# Reading an antibody interface with an acyl carrier protein

Our starting design was an antibody Fv, modelled against a largely helical surface of an acyl carrier protein from an unclassified Kitasatospora.

Target sequence: MSSHVHPDLAEILVTAFQVPTEEVRPTATLEELGLDSLAVIELADILAERLAVQVTEGELAAGSSLAAVSALLGDRTGAR

Starting design: VH: EVQLVESGGGLIQPGGSLRLSCAASGLSLRYYSIHWVRQAPGKGLEWVSVLAILGNTQYADSVKGRFTISRNNSKNTLYLQMNSLRAEDTAIYYCARSLTFALDSWGQGTLVTVSS VL: DIQMTQSPSSVSASVGDRVTITCRASQGISDYLAWYQQKPGKAPQLLIYAADSLESGVPPRFSGSGSGTDFTLTITSLQPEDFASYYCQQTGLEPPWTFGGGTKVEIK

Folding the sequences together gives this model.
Amino acid sequence: MSSHVHPDLAEILVTAFQVPTEEVRPTATLEELGLDSLAVIELADILAERLAVQVTEGELAAGSSLAAVSALLGDRTGAR
Amino acid sequence: EVQLVESGGGLIQPGGSLRLSCAASGLSLRYYSIHWVRQAPGKGLEWVSVLAILGNTQYADSVKGRFTISRNNSKNTLYLQMNSLRAEDTAIYYCARSLTFALDSWGQGTLVTVSS
Amino acid sequence: DIQMTQSPSSVSASVGDRVTITCRASQGISDYLAWYQQKPGKAPQLLIYAADSLESGVPPRFSGSGSGTDFTLTITSLQPEDFASYYCQQTGLEPPWTFGGGTKVEIK
């Protein structure tokens, strides 16, 4: 999982934020995918509801890879 | 428990209109992409439409301009408005929730028959 | 549109047999592939997501494999309750999120 994107994160990026599936890579960052600060807030809200986690906008912010965010989500959630 | 219950199917003449409903319980529809999938008698599954989390819609080419997907969040209900119906629209219509790029929860379906 | 070619269209098999169903995408879809089971008169049910991940409650005799364009669903010891139709679906690359044509598994 640490070398992969969390499947819920990937689906939300593609379907809600219209990120092309080929750009959803473990090394990409939310900033590189074009998410502005409002989009990151919305992403955090969706993740919190679907995964029952507390995730802050700052923890999702620029510089963190999708792999790092995915690891964070895995640490705070149960299995699917 | 996630449950999706379709209703509103029936017999209609070509050119007519029908609105299908999908009532959801055990989830808030606003946080998931919800799809309509149909199956003509004796045939395979055909994707029809999706309402994505932030309100974007997509439609199969065969229904574009005739079908409209929407939801009412306060009723936790998804709709498919079907206009200008044709015989080839005859099918069982399912609503289904997407989770992790898969339709993990399906309703029981509602039958639409378009016949003179 | 991405075409999903599923084969065989039907298979006759005995209880205990190994059954293999294949699905081919017209272009690479990574692992964005789901498998569904549908029994007569019932809604489809998810078996496999992300090409090889087993949905909760699905018996371990079901498995999925593949990536890119070529995918396989395997039932390692067919049971009486497995007589059904099976469908693959491309699920992530682009709409329409197309299904394969289906495979009917029948008892010999």
């Amino acid at each position: 999982m640490s070398s992969h994107v969390h499947p819920d994160l990937a689906e939300i990026l593609v379907t809600a934020f219209q990120v092309p599936t080929e750009e959803v890579r473990p090394t990409a960052t939310l900033e590189e995918l074009g998410l502005d600060s409002l989009a990151v807030i919305e992403l955090a809200d969706i993740l919190a509801e679907r995964l029952a986690v507390q995730v802050t906008e700052g923890e999702l912010a620029a510089g963190s890879s999708l792999a790092a965010v995915s690891a964070l989500l895995g640490d705070r959630t149960g299995a699917r | 428990e996630v449950q999706l219950v379709e209703s509103g199917g029936g017999l209609i003449q070509p050119g007519g209109s029908l609105r299908l409903s999908c009532a959801a319980s055990g989830l808030s529809l606003r946080y998931y992409s919800i799809h309509w999938v149909r199956q003509a008698p004796g045939k395979g599954l055909e994707w029809v439409s999706v309402l994505a989390i932030l309100g974007n819609t997509q439609y199969a080419d065969s229904v574009k301009g005739r079908f409209t997907i929407s939801r009412n969040n306060s009723k936790n209900t998804l709709y498919l408005q079907m206009n200008s119906l044709r015989a080839e629209d005859t099918a069982i219509y399912y609503c289904a929730r997407s989770l992790t790029f898969a339709l993990d929860s399906w309703g029981q379906g509602t039958l639409v028959t378009v016949s003179s | 549109d991405i075409q999903m070619t599923q084969s065989p269209s039907s298979v006759s098999a005995s209880v205990g047999d190994r059954v293999t169903i294949t699905c081919r995408a017209s272009q690479g879809i990574s692992d964005y592939l789901a498998w569904y089971q549908q029994k007569p008169g019932k809604a489809p049910q998810l078996l496999i997501y992300a090409a090889d991940s087993l949905e909760s409650g699905v018996p371990p005799r079901f498995s999925g494999s593949g990536s890119g364009t070529d995918f396989t669903l395997t039932i390692t010891s067919l049971q009486p309750e497995d007589f059904a139709s099976y469908y693959c679906q491309q699920t992530g690359l682009e709409p329409p999120w197309t299904f394969g044509g289906g495979t009917k598994v029948e008892i010999k």

Every structure and every effect on binding here was computed from a prediction of the interface, rather than measured. Antibody residues carry H: or L: for heavy or light chain, target residues have no prefix, and numbering runs sequentially along each chain.

In the third heavy loop, H:S98 and the backbones of H:T100 and H:F101 hydrogen-bonded to E11. H:Y31 and H:Y32 lay against R50, H:I53 and H:L54 covered A16, and the light chain reached T21 and R80. Each step mutated the best design so far, which we'll call the parent sequence.

## Step 1

Predicted binding for H:Y31F + H:I53K + H:L99K seemed far weaker than for the parent sequence. H:Y31 had rested on I46 and E49, H:I53 on A16 and I46, and H:L99 on R80. The variant could not be placed reliably. Lysine may have suited neither a hydrophobic patch nor a neighbouring arginine.

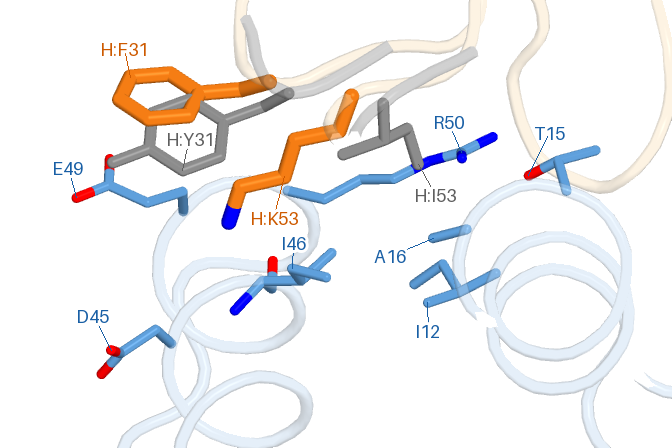
H:I53K and H:Y31F near target A16, I46, E49 and R50, with old side chains gray, new ones orange and target residues blue. Throughout, dashed lines are the polar contacts of just the one model drawn; only those that persist from model to model count as bonds in the text.

## Step 2

Following H:Y31H + H:S98K, the antibody was expected to bind far less tightly, and its position became uncertain. Lysine might look a natural partner for E11, but the small H:S98 already hydrogen-bonded there, and a long side chain may not have fitted. Losing the tyrosine's packing could also have mattered.

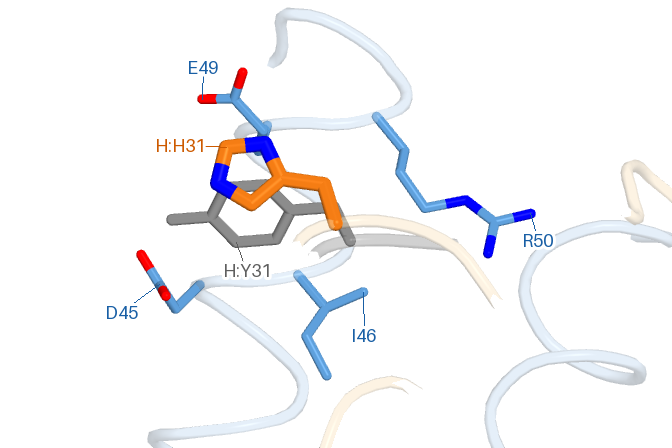
H:Y31H, overlaid on the parent's pose, beside target I46, E49 and R50.

## Step 3

The computed effect of H:S33N + L:L93I on binding was an improvement. H:S33 had only grazed T15, whereas the longer asparagine packed against it and formed a hydrogen bond. L:I93 settled onto T21, which the leucine had merely brushed. Either closer fit could have helped, and both mutations entered the parent sequence.

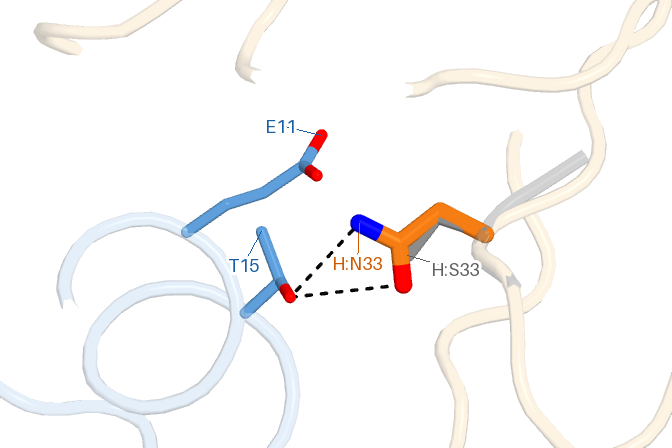
H:S33N with target E11 and T15.

## Step 4

After H:R30H + H:S98R + H:L99H, predicted affinity was much lower. H:R30 had made no lasting contact, and H:L99 by now only skimmed D8, E11 and R50. No dependable pose emerged, but one suspect was the bulky arginine replacing the serine bonded to E11.

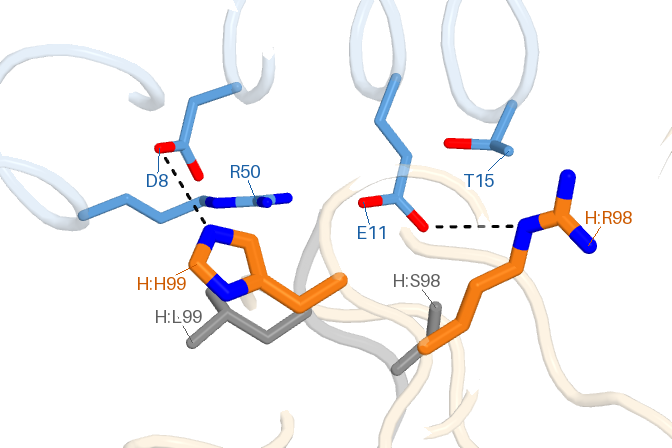
H:L99H and H:S98R among target D8, E11, T15 and R50.

## Step 5

Modelled binding for H:Y31I + H:N56Y + H:F101H looked far weaker than the parent's, with no clear docking position. H:N56 had been peripheral, but H:Y31 had covered I46, E49 and R50, and H:F101 had lain across A10, E11 and V14. A branched isoleucine and a smaller, more polar histidine may have been poor substitutes for those broad rings.

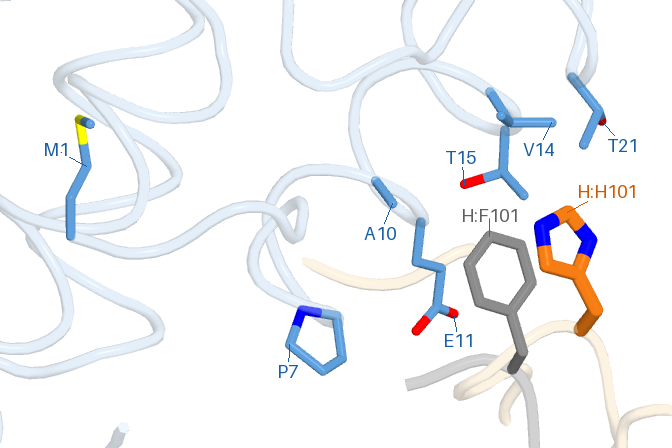
H:F101H beside target A10, E11 and V14.

## Step 6

With H:A52Y + H:T100N, the antibody was predicted to bind much less tightly. H:A52 had scarcely reached T15, while H:T100 had packed on P7 and bonded to E11 through its backbone. The variant had no trustworthy pose, and the old contacts did not explain the loss.

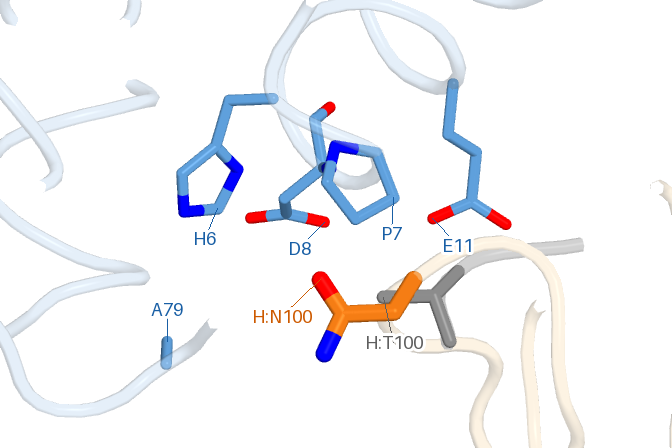
H:T100N near target P7, D8 and E11.

## Step 7

Judged against the parent sequence, H:Y32Q + L:I93L reduced predicted binding. The ring of H:Y32 had leaned on R50, and glutamine offered a hydrogen bond instead. The restored light-chain leucine still met T21, and packing appeared elsewhere on T15, R50 and R80. Perhaps R50 preferred an aromatic face, as arginines often do, though the reversion could also have been responsible.

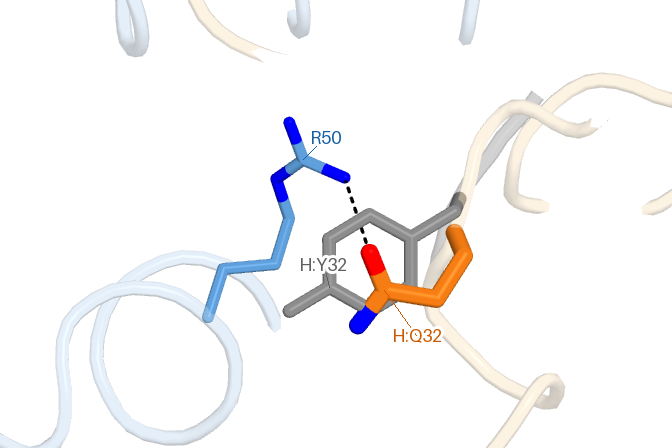
H:Y32Q beside target R50.

## Step 8

After H:A52E + H:L99H + H:F101K, computed affinity fell sharply, and no convincing pose remained. H:A52 and H:L99 had made only glancing contacts. H:F101 had covered A10 and V14 as well as E11, so a charge complementary to the glutamate probably could not replace that nonpolar packing.

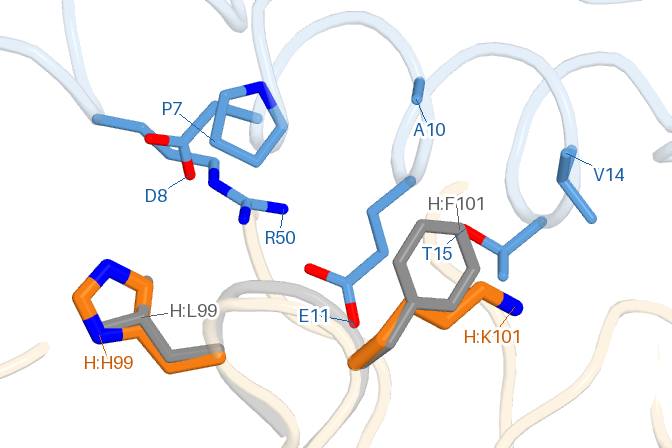
H:F101K and H:L99H, overlaid on the parent's pose, with target D8, A10, E11, V14 and R50.

## Step 9

Binding for H:Y31L + H:F101G + L:G92S seemed far weaker in the prediction, which left the pose unresolved. Two packing rings disappeared together, and glycine left nothing to cover A10 and V14. L:G92 had also made a backbone hydrogen bond to T21, so any of the three could have contributed.

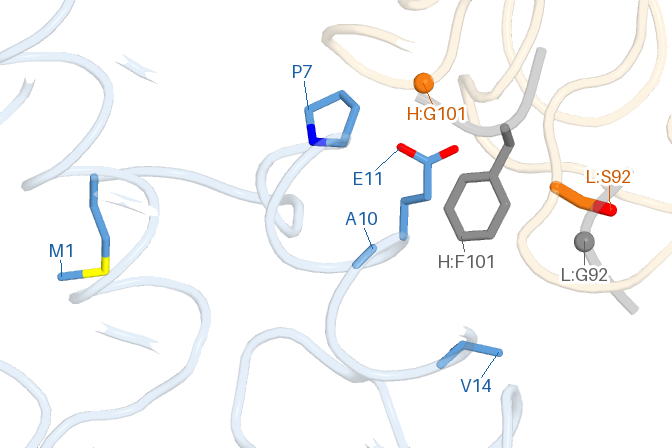
H:F101G and L:G92S with target P7, A10, E11 and V14.

## Step 10

Following L:D31Q + L:G92S + L:I93V, the antibody was expected to bind less tightly. L:Q31 lost the aspartate's hydrogen bond to the M1 backbone, L:S92 lost the backbone bond to T21, and H:N33 stopped packing on T15. The valine kept T21 and added V14, apparently too little to compensate.

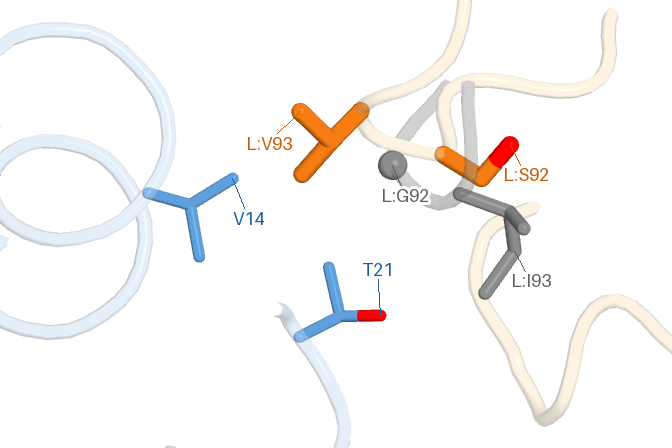
L:I93V and L:G92S near target V14 and T21, with the parent laid onto the new pose.

## Step 11

The predicted effect of H:L54I + H:T100N was an improvement in binding. H:N100 kept the P7 packing and backbone bond to E11, and added hydrogen bonds to D8 through both its backbone and its side chain. H:I54 held A16 but let go of F17.

The pose shifted too: H:N33 gained a bond to E11, H:L99 packed on D8 and R50, and H:I53 left I46. The richer polar network plausibly helped, although H:T100N had also been part of the loss in step 6. Both mutations were carried forward.

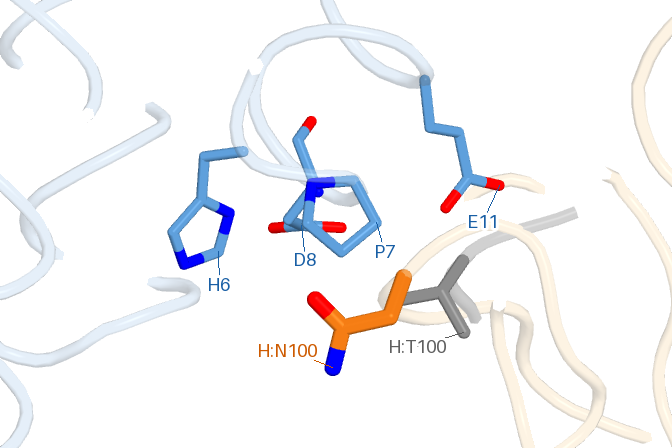
H:T100N with target H6, P7, D8 and E11.

## Step 12

After H:I53A + H:S98K, modelled affinity was far below that of the new parent, and the placement was unreliable. Alanine trimmed a side chain that had covered A16, while lysine removed the serine hydroxyl bonded to E11. Crowding at H:98 was again a plausible cause.

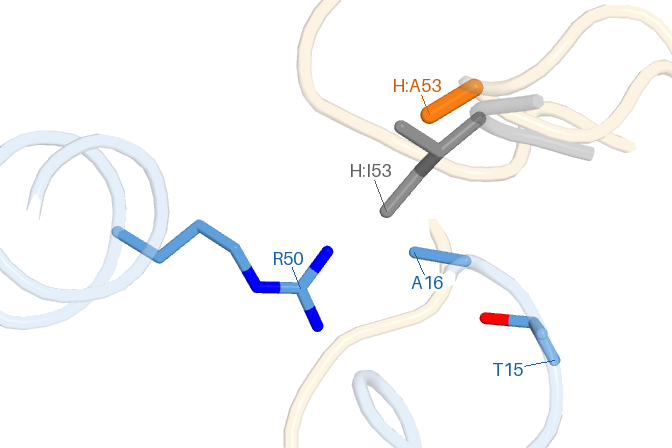
H:I53A, overlaid on the parent's pose, near target T15, A16 and R50.

## Step 13

Predicted binding for H:Y32F + H:I54L appeared much weaker than for the parent sequence. Yet H:F32 still lay on R50, H:L54 kept A16 and regained F17, and packing grew elsewhere on I46, R50 and A10. The contacts did not account for this result, a reminder that more touching need not mean a better interface.

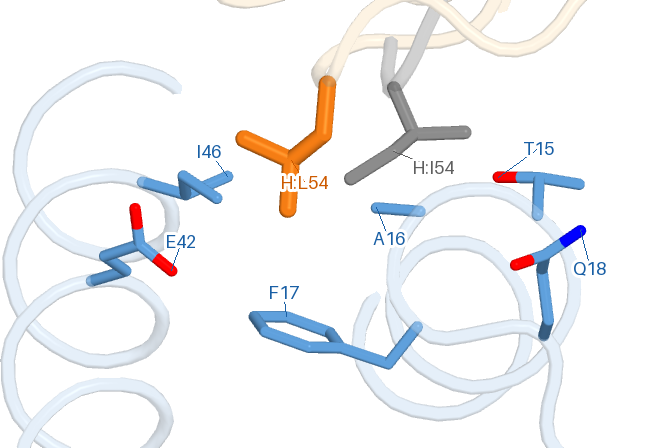
H:I54L among target T15, A16, F17 and Q18.

## Step 14

Following H:N33K + H:F101R, the antibody was expected to bind far less tightly, and it found no settled position. H:N33 had hydrogen-bonded to E11 and T15, and H:F101 had supplied nonpolar packing. Long, positively charged side chains probably reproduced neither arrangement, despite the nearby glutamate.

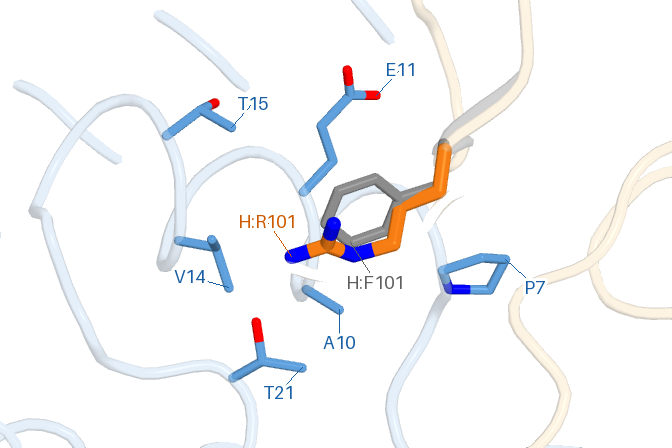
H:F101R, overlaid on the parent's pose, beside target A10, E11 and V14.

## Step 15

The computed effect of L:Y32N + L:A50G was a large reduction in binding. L:Y32 had rested on T21 and L:A50 on P7, whereas the variant's pose was uncertain. Shrinking both side chains may have removed support that the light chain gave the interface.

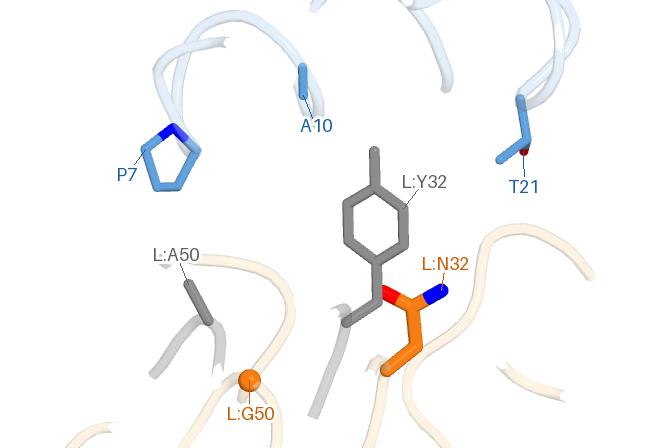
L:Y32N and L:A50G with target P7, A10 and T21.

## Step 16

After H:L27I + H:F101D, predicted affinity was much lower, with no credible pose. H:L27 had hardly touched E49, so suspicion fell on the aspartate, which removed the ring and would have put a negative charge beside E11.

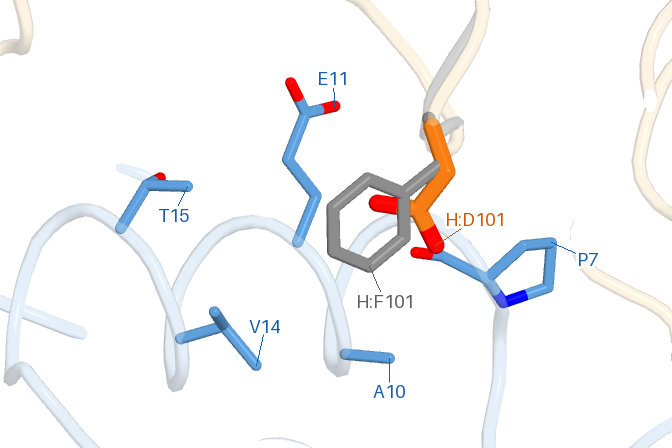
H:F101D, overlaid on the parent's pose, near target A10, E11 and V14.

## Step 17

Modelled binding for H:Y32W + H:A52Y + H:Q58Y seemed far stronger than for the parent sequence. Tryptophan presented a broader ring to R50, and H:Y52 packed on T15, which alanine had barely reached. H:58 made no steady contact before or after.

Elsewhere, the H:I54 backbone hydrogen-bonded to the T15 backbone, and the H:S98 backbone to R50. The larger rings may have filled out the interface, but no mutation was tested alone, and H:A52Y had fared badly in different company in step 6. All three were kept.

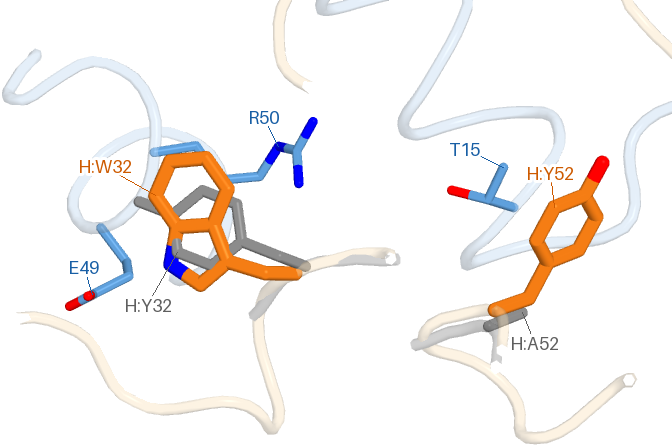
H:Y32W and H:A52Y with target T15, E49 and R50.

## What this target wants from a binder

Step 17 gave the best design overall: VH: EVQLVESGGGLIQPGGSLRLSCAASGLSLRYWNIHWVRQAPGKGLEWVSVLYIIGNTYYADSVKGRFTISRNNSKNTLYLQMNSLRAEDTAIYYCARSLNFALDSWGQGTLVTVSS VL: DIQMTQSPSSVSASVGDRVTITCRASQGISDYLAWYQQKPGKAPQLLIYAADSLESGVPPRFSGSGSGTDFTLTITSLQPEDFASYYCQQTGIEPPWTFGGGTKVEIK

It carried H:Y32W + H:S33N + H:A52Y + H:L54I + H:Q58Y + H:T100N + L:L93I, and was predicted to bind far better than the starting design, with a confidently modelled interface.

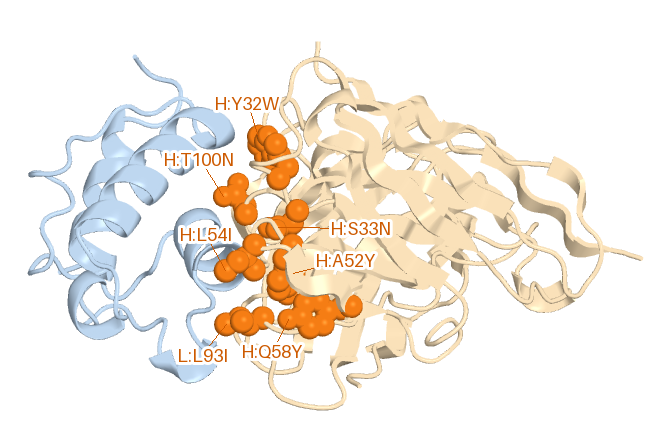
The whole final complex, with the target pale blue, the antibody pale orange and side chains that differ from the start as orange spheres.

So what should we take away? The predictions favored compact, neutral hydrogen-bonding groups along the target's D8, E11 and T15: serine at H:98 and asparagines at H:33 and H:100, supported by the backbone of the third heavy loop.

Around that polar core, they favored aromatic packing, with H:F101 on A10 and E11, H:Y31 on I46 and E49, H:W32 on R50, H:Y52 on T15 and L:Y49 on P7. Isoleucines at H:53 and H:54 covered A16, and H:L99 rested on D8.

They disfavored variants with long positive side chains at H:98, lysine or histidine at H:99, replacements for H:F101 or H:Y31, or smaller residues at L:32 and L:50. Since mutations always came in groups, these preferences remain inferences, and context mattered: two mutations that lost together both ended up in the best design. Above all, the predictions favored meeting E11 with well-placed hydrogen bonds over simply offering it a positive charge.